Scientist: How does a nanobody grip a mostly helical surface where greasy side chains lie beside charged ones? Burying the first kind must not strand the second without water or a partner. Our target is a bacterial DUF1844 domain-containing protein.

Target sequence: MVDEINEEKLFQILFLHLVYSFQNLAIMQLGKIVNPTTNKVEKDLVQAKNTIDILRMLREKTKGNLSKEESDLIEQVIYTLQLNYADEVEKESKENKESKESESTDEKQNS

Starting nanobody: QVQLQESGGGLVQAGGSLRLSCAASGTISSKYIAGWYRQAPGKEREFVAAILRSGSTIYADSVKGRFTISRDNAKNTVYLQMNSLKPEDTAVYYCAVIVNYGGGGILDNYWGQGTQVTVSS

Modelled complex:
């Protein structure tokens, strides 16, 4: 009985830690923090989307089995990451458009 | 601490309009993401609209063409103009402001208390 109560709180702490770990990974992949192993910003939007999808999968597979605190955290983390992802995709799209406008004048002549 | 205050909800007939406001107290950078989501009783949370740091907007398919999100950076206020309202739009509407400062502050976002929108047929 005491072990069950301690286990429930332990598992809540581990779940929150797991969600935070994936959030930190996604934030790094979005280019918002440095990779602590390389000390470089290593943006990779394909991997960021995959990490967000892992969190979405975790939310789905745990649906109906989370405390309010757990549910609130994973929902807020997914929402925040999805919007930051959309923001970075737009930023990258604008950077690519600017590059194409400066270098692709000759390519437009061919089409 | 930043606190968000929604206003503008209420009861309206189908086909009518409402404008929701979300005012932020405290200091917010001029480069933030803001958005709205809604939740009806017994239903899952639903994304409604967002405005990105650039000012670009994103809408759920269910509200495209009817809802417009905007932001007044001078007033730290986010708006949701809701036109051609339907009974299906009935929900509590929540605003969120996401301030990204690139650190371990992964919960450095802010959520409002919600404002009720009820659309009668």
């Amino acid at each position: 009985m005491v072990d069950e109560i301690n286990e429930e709180k332990l598992f809540q702490i581990l779940f929150l830690h797991l969600v935070y770990s994936f959030q930190n990974l996604a934030i790094m992949q979005l280019g918002k923090i440095v990779n602590p192993t390389t000390n470089k910003v290593e943006k990779d939007l394909v991997q960021a989307k995959n990490t967000i999808d892992i969190l979405r999968m975790l939310r789905e597979k745990t649906k109906g089995n989370l405390s309010k605190e757990e549910s609130d955290l994973i929902e807020q983390v997914i929402y925040t990451l999805q919007l930051n992802y959309a923001d970075e995709v737009e930023k990258e799209s604008k950077e690519n458009k600017e590059s194409k406008e400066s270098e692709s004048t000759d390519e437009k002549q061919n089409s | 601490q930043v606190q968000l205050q929604e206003s503008g909800g209420g009861l309206v007939q189908a086909g009518g309009s409402l404008r929701l406001s979300c005012a932020a107290s405290g200091t917010i950078s001029s480069k933030y993401i803001a958005g709205w989501y809604r939740q009806a009783p017994g239903k899952e949370r639903e994304f409604v609209a967002a405005i990105l740091r650039s000012g670009s907007t994103i809408y759920a398919d269910s509200v495209k063409g009817r809802f417009t999100i905007s932001r007044d950076n001078a007033k730290n206020t986010v708006y949701l103009q809701m036109n051609s309202l339907k009974p299906e739009d009935t929900a509590v509407y929540y605003c969120a402001v996401i301030v990204n400062y690139g650190g371990g502050g992964i919960l450095d976002n802010y959520w409002g208390q919600g404002t009720q929108v009820t659309v009668s047929s």

Colleague: Every structure and binding effect here is a computed prediction, with no experiment behind it. Numbering runs sequentially along each chain, without an antibody scheme. Swaps are always in the binder, and a variant replaces the working design only if it is predicted better.

Scientist: Consider Ile28 to Leu, Ala96 to Met, Tyr101 to Asn and Asn109 to Ala. Do they raise, lower or preserve predicted binding?

Colleague: They raise it, and all carry forward. In CDR3, Ala96 only grazes target Tyr79, whereas the longer Met reaches target Leu83. Ala109 settles against target Thr80, which Asn hardly touched. Positions 28 and 101 make no steady contact. Better nonpolar packing is a plausible cause, though no swap is isolated.

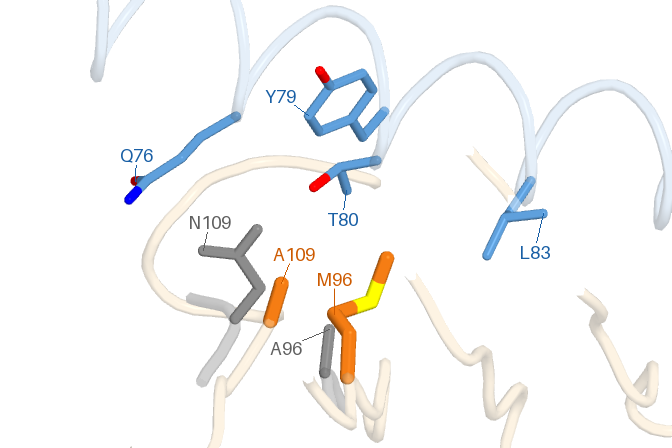
Asn109 to Ala and Ala96 to Met near target Tyr79, Thr80 and Leu83, with old side chains gray, new ones orange and target residues blue. Here and below, any dashes link polar atoms that lie close in one sampled model; the text counts only contacts that most of the models share.

Scientist: Is Ile33 to Leu with Ser56 to Thr a predicted upgrade or downgrade?

Colleague: Neither; a sideways move. In CDR1, Leu33 keeps Ile's contacts with target Leu83 and Asp87 and adds Asn84. In CDR2, Thr56 retains the hydrogen bond to target Glu90 and also rests against it. These conservative swaps seem to preserve the essential chemistry.

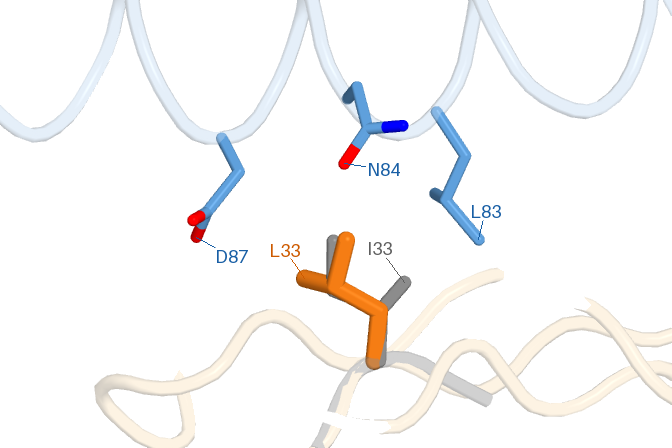
Ile33 to Leu beside target Leu83, Asn84 and Asp87.

Scientist: Do Ile58 to Leu and Val99 to Asn improve predicted recognition?

Colleague: Yes, it improves, and both are kept. The contacts don't explain why: position 58 in CDR2 only brushes target Ala86 either way, and position 99 in CDR3 has no steady partner.

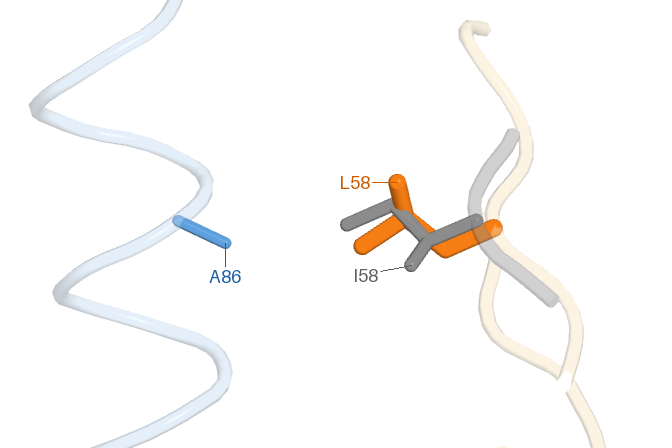
Ile58 to Leu near target Ala86.

Scientist: Is Ser54 to Arg with Ile98 to Phe predicted to improve on the working design?

Colleague: No, a large step backward. Ser54 in CDR2 hydrogen-bonds to target Glu90. Arg loses that bond and lies against target Lys91 and Lys94, where like charges probably repel. Phe98 retains Ile's contacts with target Thr80 and Leu83, though its bulk could contribute.

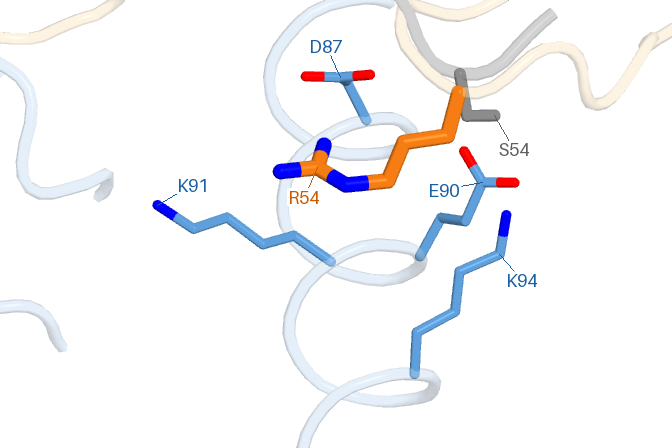
Ser54 to Arg among target Asp87, Glu90, Lys91 and Lys94.

Scientist: Is the variant with Asn100 to Gly and Leu107 to Lys predicted to be the better binder?

Colleague: Yes, and it becomes the working design. Neither CDR3 position touches the target steadily, before or after. Elsewhere, binder Tyr37 gains target Leu83 and binder Ser54 bonds to target Lys94, while some other packing disappears. Any benefit looks indirect, perhaps through loop shape.

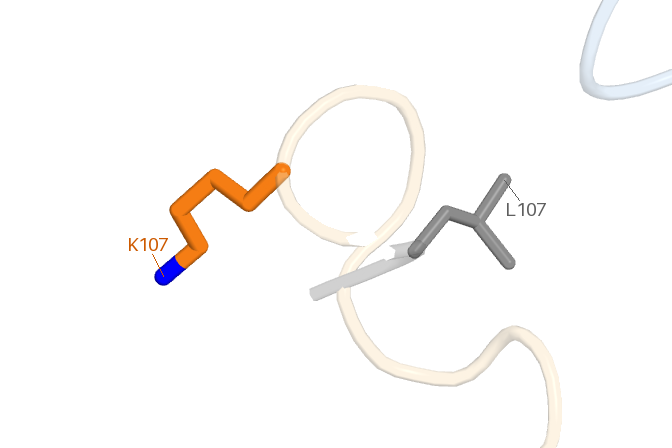
Leu107 to Lys, with the old binder laid onto the new pose and no target residue close enough to draw.

Scientist: What do Ile98 to Val and Gly105 to Arg do to predicted binding?

Colleague: They lower it. The shorter Val98 keeps target Leu83 but loses Thr80. Arg105 packs against target Gln23 and Ile27, which Gly only skimmed, and hydrogen-bonds to Asn24. Those additions apparently fail to offset the losses, which include binder Arg53's bond to target Asn84.

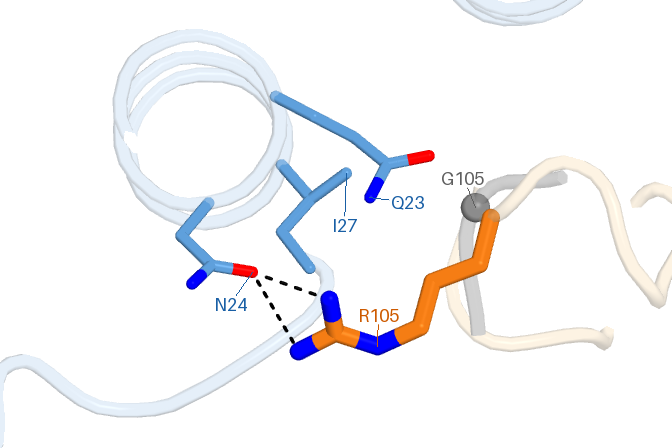
Gly105 to Arg beside target Gln23, Asn24 and Ile27.

Scientist: Upgrade or downgrade in the predictions: Ser56 to Lys with Gly103 to Ala?

Colleague: Neither. Lys56 trades Ser's hydrogen bond to target Glu90 for a salt bridge, and Ala103, like Gly, just skirts target Ile27, Lys32 and Ile33. Hydrogen bonds elsewhere drop out, possibly cancelling any gain.

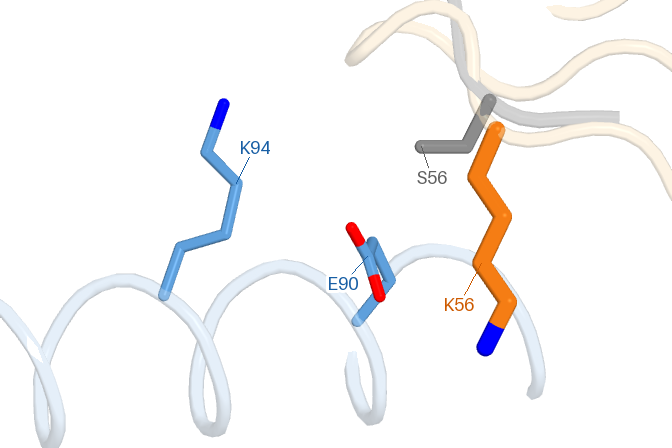
Ser56 to Lys near target Glu90 and Lys94.

Scientist: Should Ser54 to Glu with Asn101 to Leu give better recognition?

Colleague: No, it is predicted to worsen sharply, and no reliable bound arrangement emerges. In the working design, Ser54 bonds to target Glu90 and Lys94, and Asn101 makes a backbone hydrogen bond with target Lys32. A carboxylate beside Glu90 could be repelled, but that is only an inference.

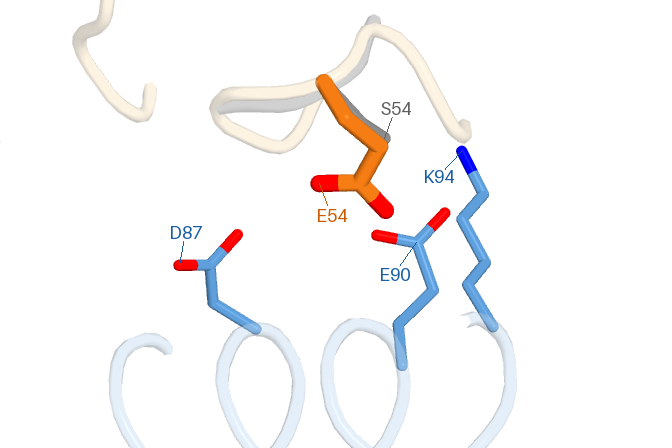
Ser54 to Glu laid onto the earlier design's pose, near target Asp87, Glu90 and Lys94.

Scientist: Do Ile33 to Met, Met96 to Phe, Gly105 to Leu and Ile106 to Leu make a predicted improvement?

Colleague: No, a long step back. Ile106 in CDR3 nestles against target Tyr20, Gln23, Gln76 and Val77, with a backbone bond to Gln23; Leu keeps only Gln76 and Val77. Phe96 holds target Leu83 but loses Tyr79. Met33 adds target Asn84, and Leu105 engages target Gln23 and Ile27. Shape seems to matter beyond greasiness, although the blame cannot be divided.

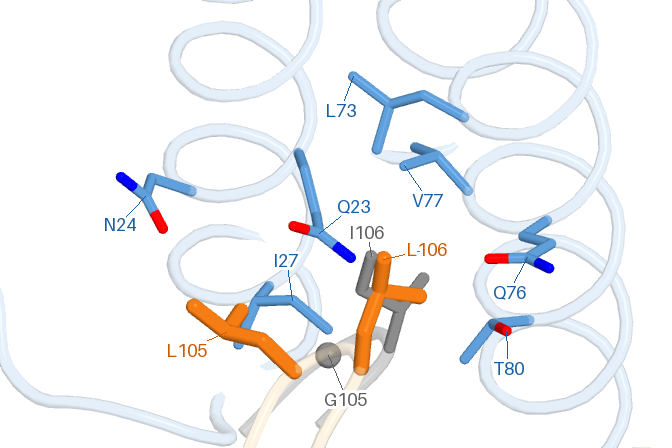
Ile106 to Leu and Gly105 to Leu near target Gln23, Ile27, Gln76 and Val77.

Scientist: Would Met96 to Ala with Asn101 to Tyr be the better binder?

Colleague: No, it is predicted far worse. Both restore starting residues. Ala96 touches target Tyr79 but cannot reach Leu83, and Tyr101 gives up the backbone bond to target Lys32, merely brushing that charged area. The binder's framework Arg45 also leaves target Tyr79. This supports the earlier pair of swaps without separating them.

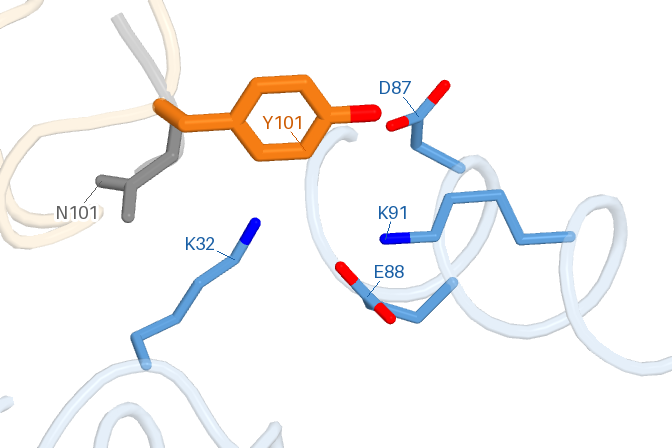
Asn101 to Tyr near target Lys32, Asp87, Glu88 and Lys91.

Scientist: Consider Ser54 to Asn and Ile98 to Val. Does predicted binding rise, fall or hold?

Colleague: It falls. Asn54 keeps the bond to target Glu90 but not Lys94. Val98 this time holds target Thr80 and loses Leu83. Across both variants containing it, Val appears too short to span what Ile covers.

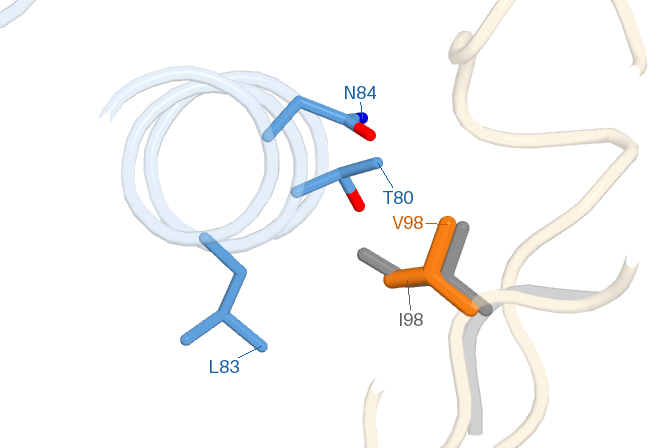
Ile98 to Val beside target Thr80, Leu83 and Asn84.

Scientist: Is Arg53 to Val with Gly104 to Thr an expected upgrade or downgrade?

Colleague: A severe downgrade, with no trustworthy pose. Arg53 in CDR2 forms a salt bridge with target Asp87 and a hydrogen bond to Asn84, despite the nearby positive Lys32. Val's side chain can supply neither. Gly104 scarcely meets target Ile27, but Thr might also constrain the loop.

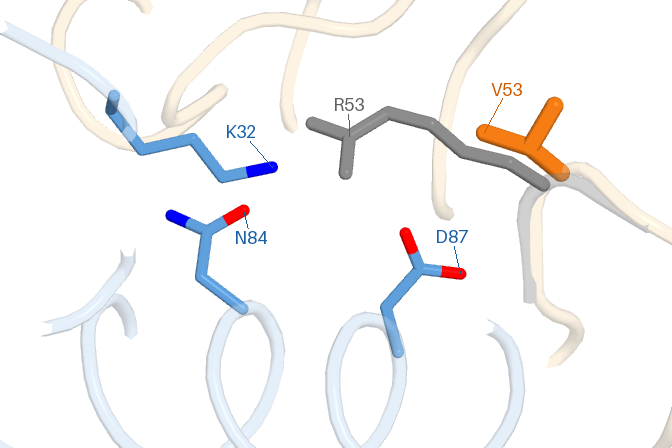
Arg53 to Val laid onto the earlier design's pose, near target Lys32, Asn84 and Asp87.

Scientist: Do Leu58 to Gly and Gly103 to Ser help predicted recognition?

Colleague: No, it worsens. Gly58 loses Leu's faint touch on target Ala86, while Ser103 skirts target Ile27, Lys32 and Ile33 as before. Bonds to target Asn84 from binder Arg53 and to target Lys32 from binder Asn101 vanish, suggesting an indirect effect.

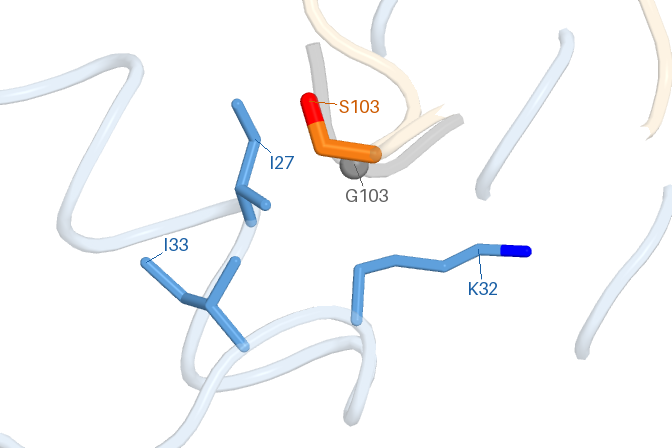
Gly103 to Ser near target Ile27, Lys32 and Ile33.

Scientist: Is Ser56 to Phe with Asn101 to Ser a predicted advance on the working design?

Colleague: No, a step backward. Phe56 lies against target Glu90 but cannot hydrogen-bond to it, and Ser101 loses the backbone bond to target Lys32. Variants with Thr or Lys at 56 held level, so Glu90 may prefer a polar partner.

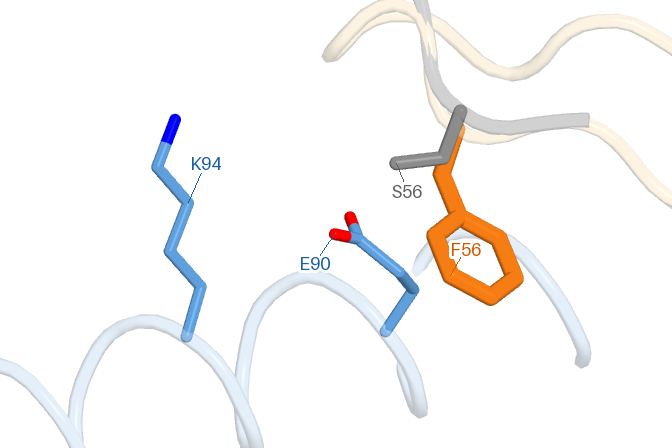
Ser56 to Phe near target Glu90 and Lys94.

Scientist: Is Ile33 to Tyr with Leu52 to Arg predicted to bind better?

Colleague: No, far worse, and the model finds no convincing placement. Ile33 sits on target Leu83 and Asp87, and Leu52 in CDR2 on target Asp87 and Glu90. Arg might seem suited to those acids, but larger side chains at both positions may overcrowd the interface.

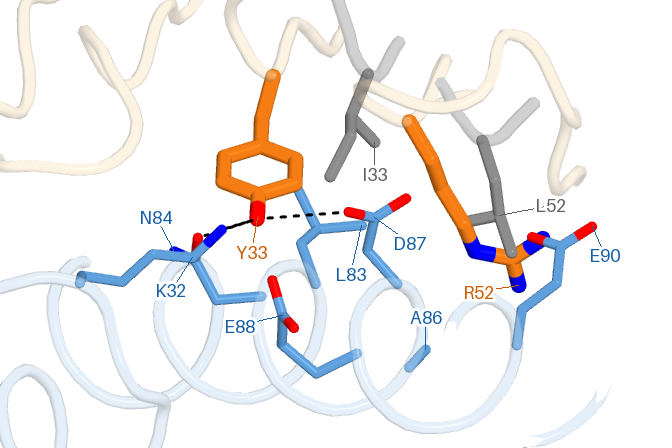
Ile33 to Tyr and Leu52 to Arg near target Leu83, Asp87 and Glu90.

Scientist: How does predicted binding respond to Leu52 to Asn and Leu58 to Pro?

Colleague: It drops steeply. Asn52 stays on target Asp87 and exchanges packing against Glu90 for a hydrogen bond. Pro58 loses the light contact with target Ala86. Those changes hardly explain so large a fall; proline may distort the strand.

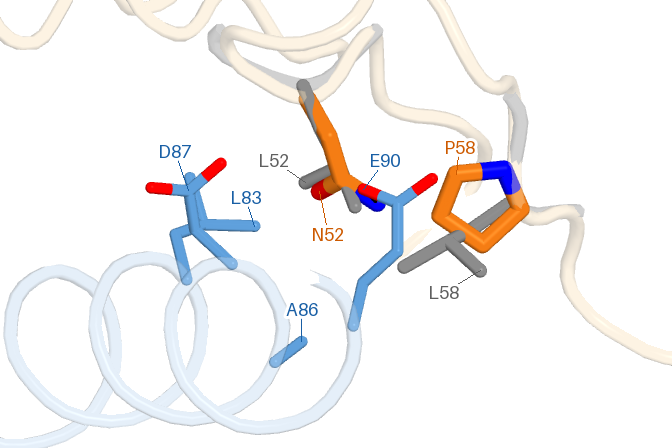
Leu52 to Asn and Leu58 to Pro near target Leu83, Ala86, Asp87 and Glu90.

Scientist: Ile33 to Asn with Asn101 to Pro: a predicted upgrade or downgrade?

Colleague: A downgrade. Asn33 keeps both target neighbors, Leu83 and Asp87, but an amide is probably a poorer match for leucine. Pro101 loses the backbone bond to target Lys32, and binder Arg53 loses its bond to target Asn84 and its backbone bond to Asp87.

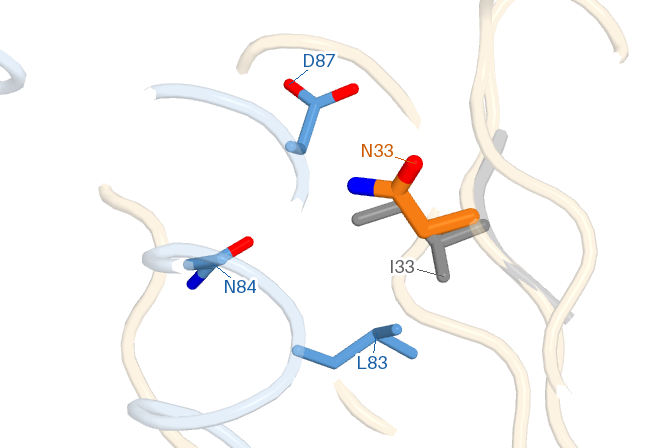
Ile33 to Asn beside target Leu83, Asn84 and Asp87.

Scientist: Do Gly102 to Arg and Gly103 to Ile improve modelled recognition?

Colleague: No, it declines. Ile103 packs on target Ile27, which Gly only grazed, but Arg102 loses Gly's light touches on target Ile27, Lys32 and Asn84. Binder Asn101 also releases target Lys32. This stretch of CDR3 may have little room for bulk.

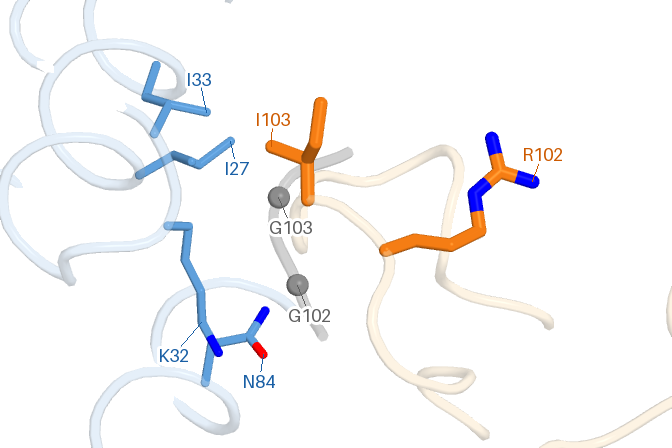
Gly103 to Ile and Gly102 to Arg near target Ile27, Lys32, Ile33 and Asn84.

Scientist: Is Met96 to Ala with Gly102 to Arg a predicted improvement?

Colleague: No, a step back. Ala96 again keeps target Tyr79 and loses Leu83, while Arg102 only brushes target Lys32. Binder Tyr37 leaves target Leu83 and binder Arg45 leaves target Tyr79, as whenever Met96 is replaced, so Met may help seat the framework.

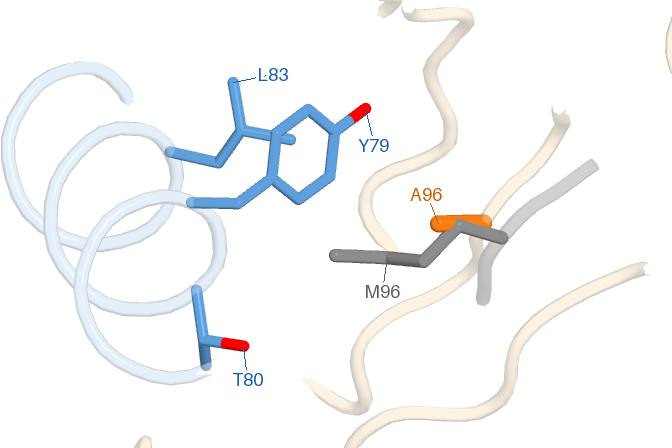
Met96 to Ala near target Tyr79, Thr80 and Leu83.

Scientist: Which design is best overall?

Colleague: The working design, carrying Leu28, Leu58, Met96, Asn99, Gly100, Asn101, Lys107 and Ala109. It is predicted to bind far better than the start, with a confidently modelled interface.

Final sequence: QVQLQESGGGLVQAGGSLRLSCAASGTLSSKYIAGWYRQAPGKEREFVAAILRSGSTLYADSVKGRFTISRDNAKNTVYLQMNSLKPEDTAVYYCMVINGNGGGGIKDAYWGQGTQVTVSS

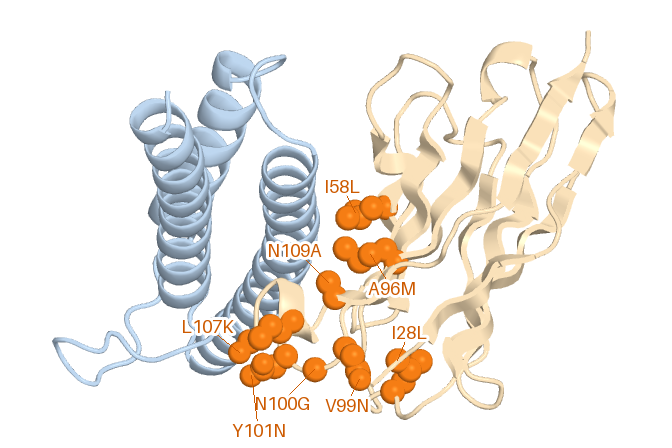
The whole final complex, target pale blue and binder pale orange, with side chains that differ from the start as orange spheres.

Scientist: What does this target want from a binder?

Colleague: The predictions favor close nonpolar packing over target Tyr79, Thr80 and Leu83, supplied by binder Met96, Ile98, Ala109 and aliphatic Ile33, with framework Tyr37, Arg45 and Trp111 alongside. Binder Ile106 covers the patch around target Tyr20 and Val77, and binder Glu44 pairs with target Arg59 and Lys63.

Along the charged stretch, they favor binder Leu52 for packing, Arg53 against target Asp87, a small neutral Ser54 between target Glu90 and Lys94, and a hydrogen-bond donor at binder position 56. Binder Asn101 goes with a backbone bond to target Lys32.

They disfavor charge at binder position 54, shorter side chains at 96 and 98, aromatics at 33, 56, 96 and 98, replacing Leu52 or Arg53, and bulk in the CDR3 glycine run. Since the swaps come in groups, each preference remains an inference.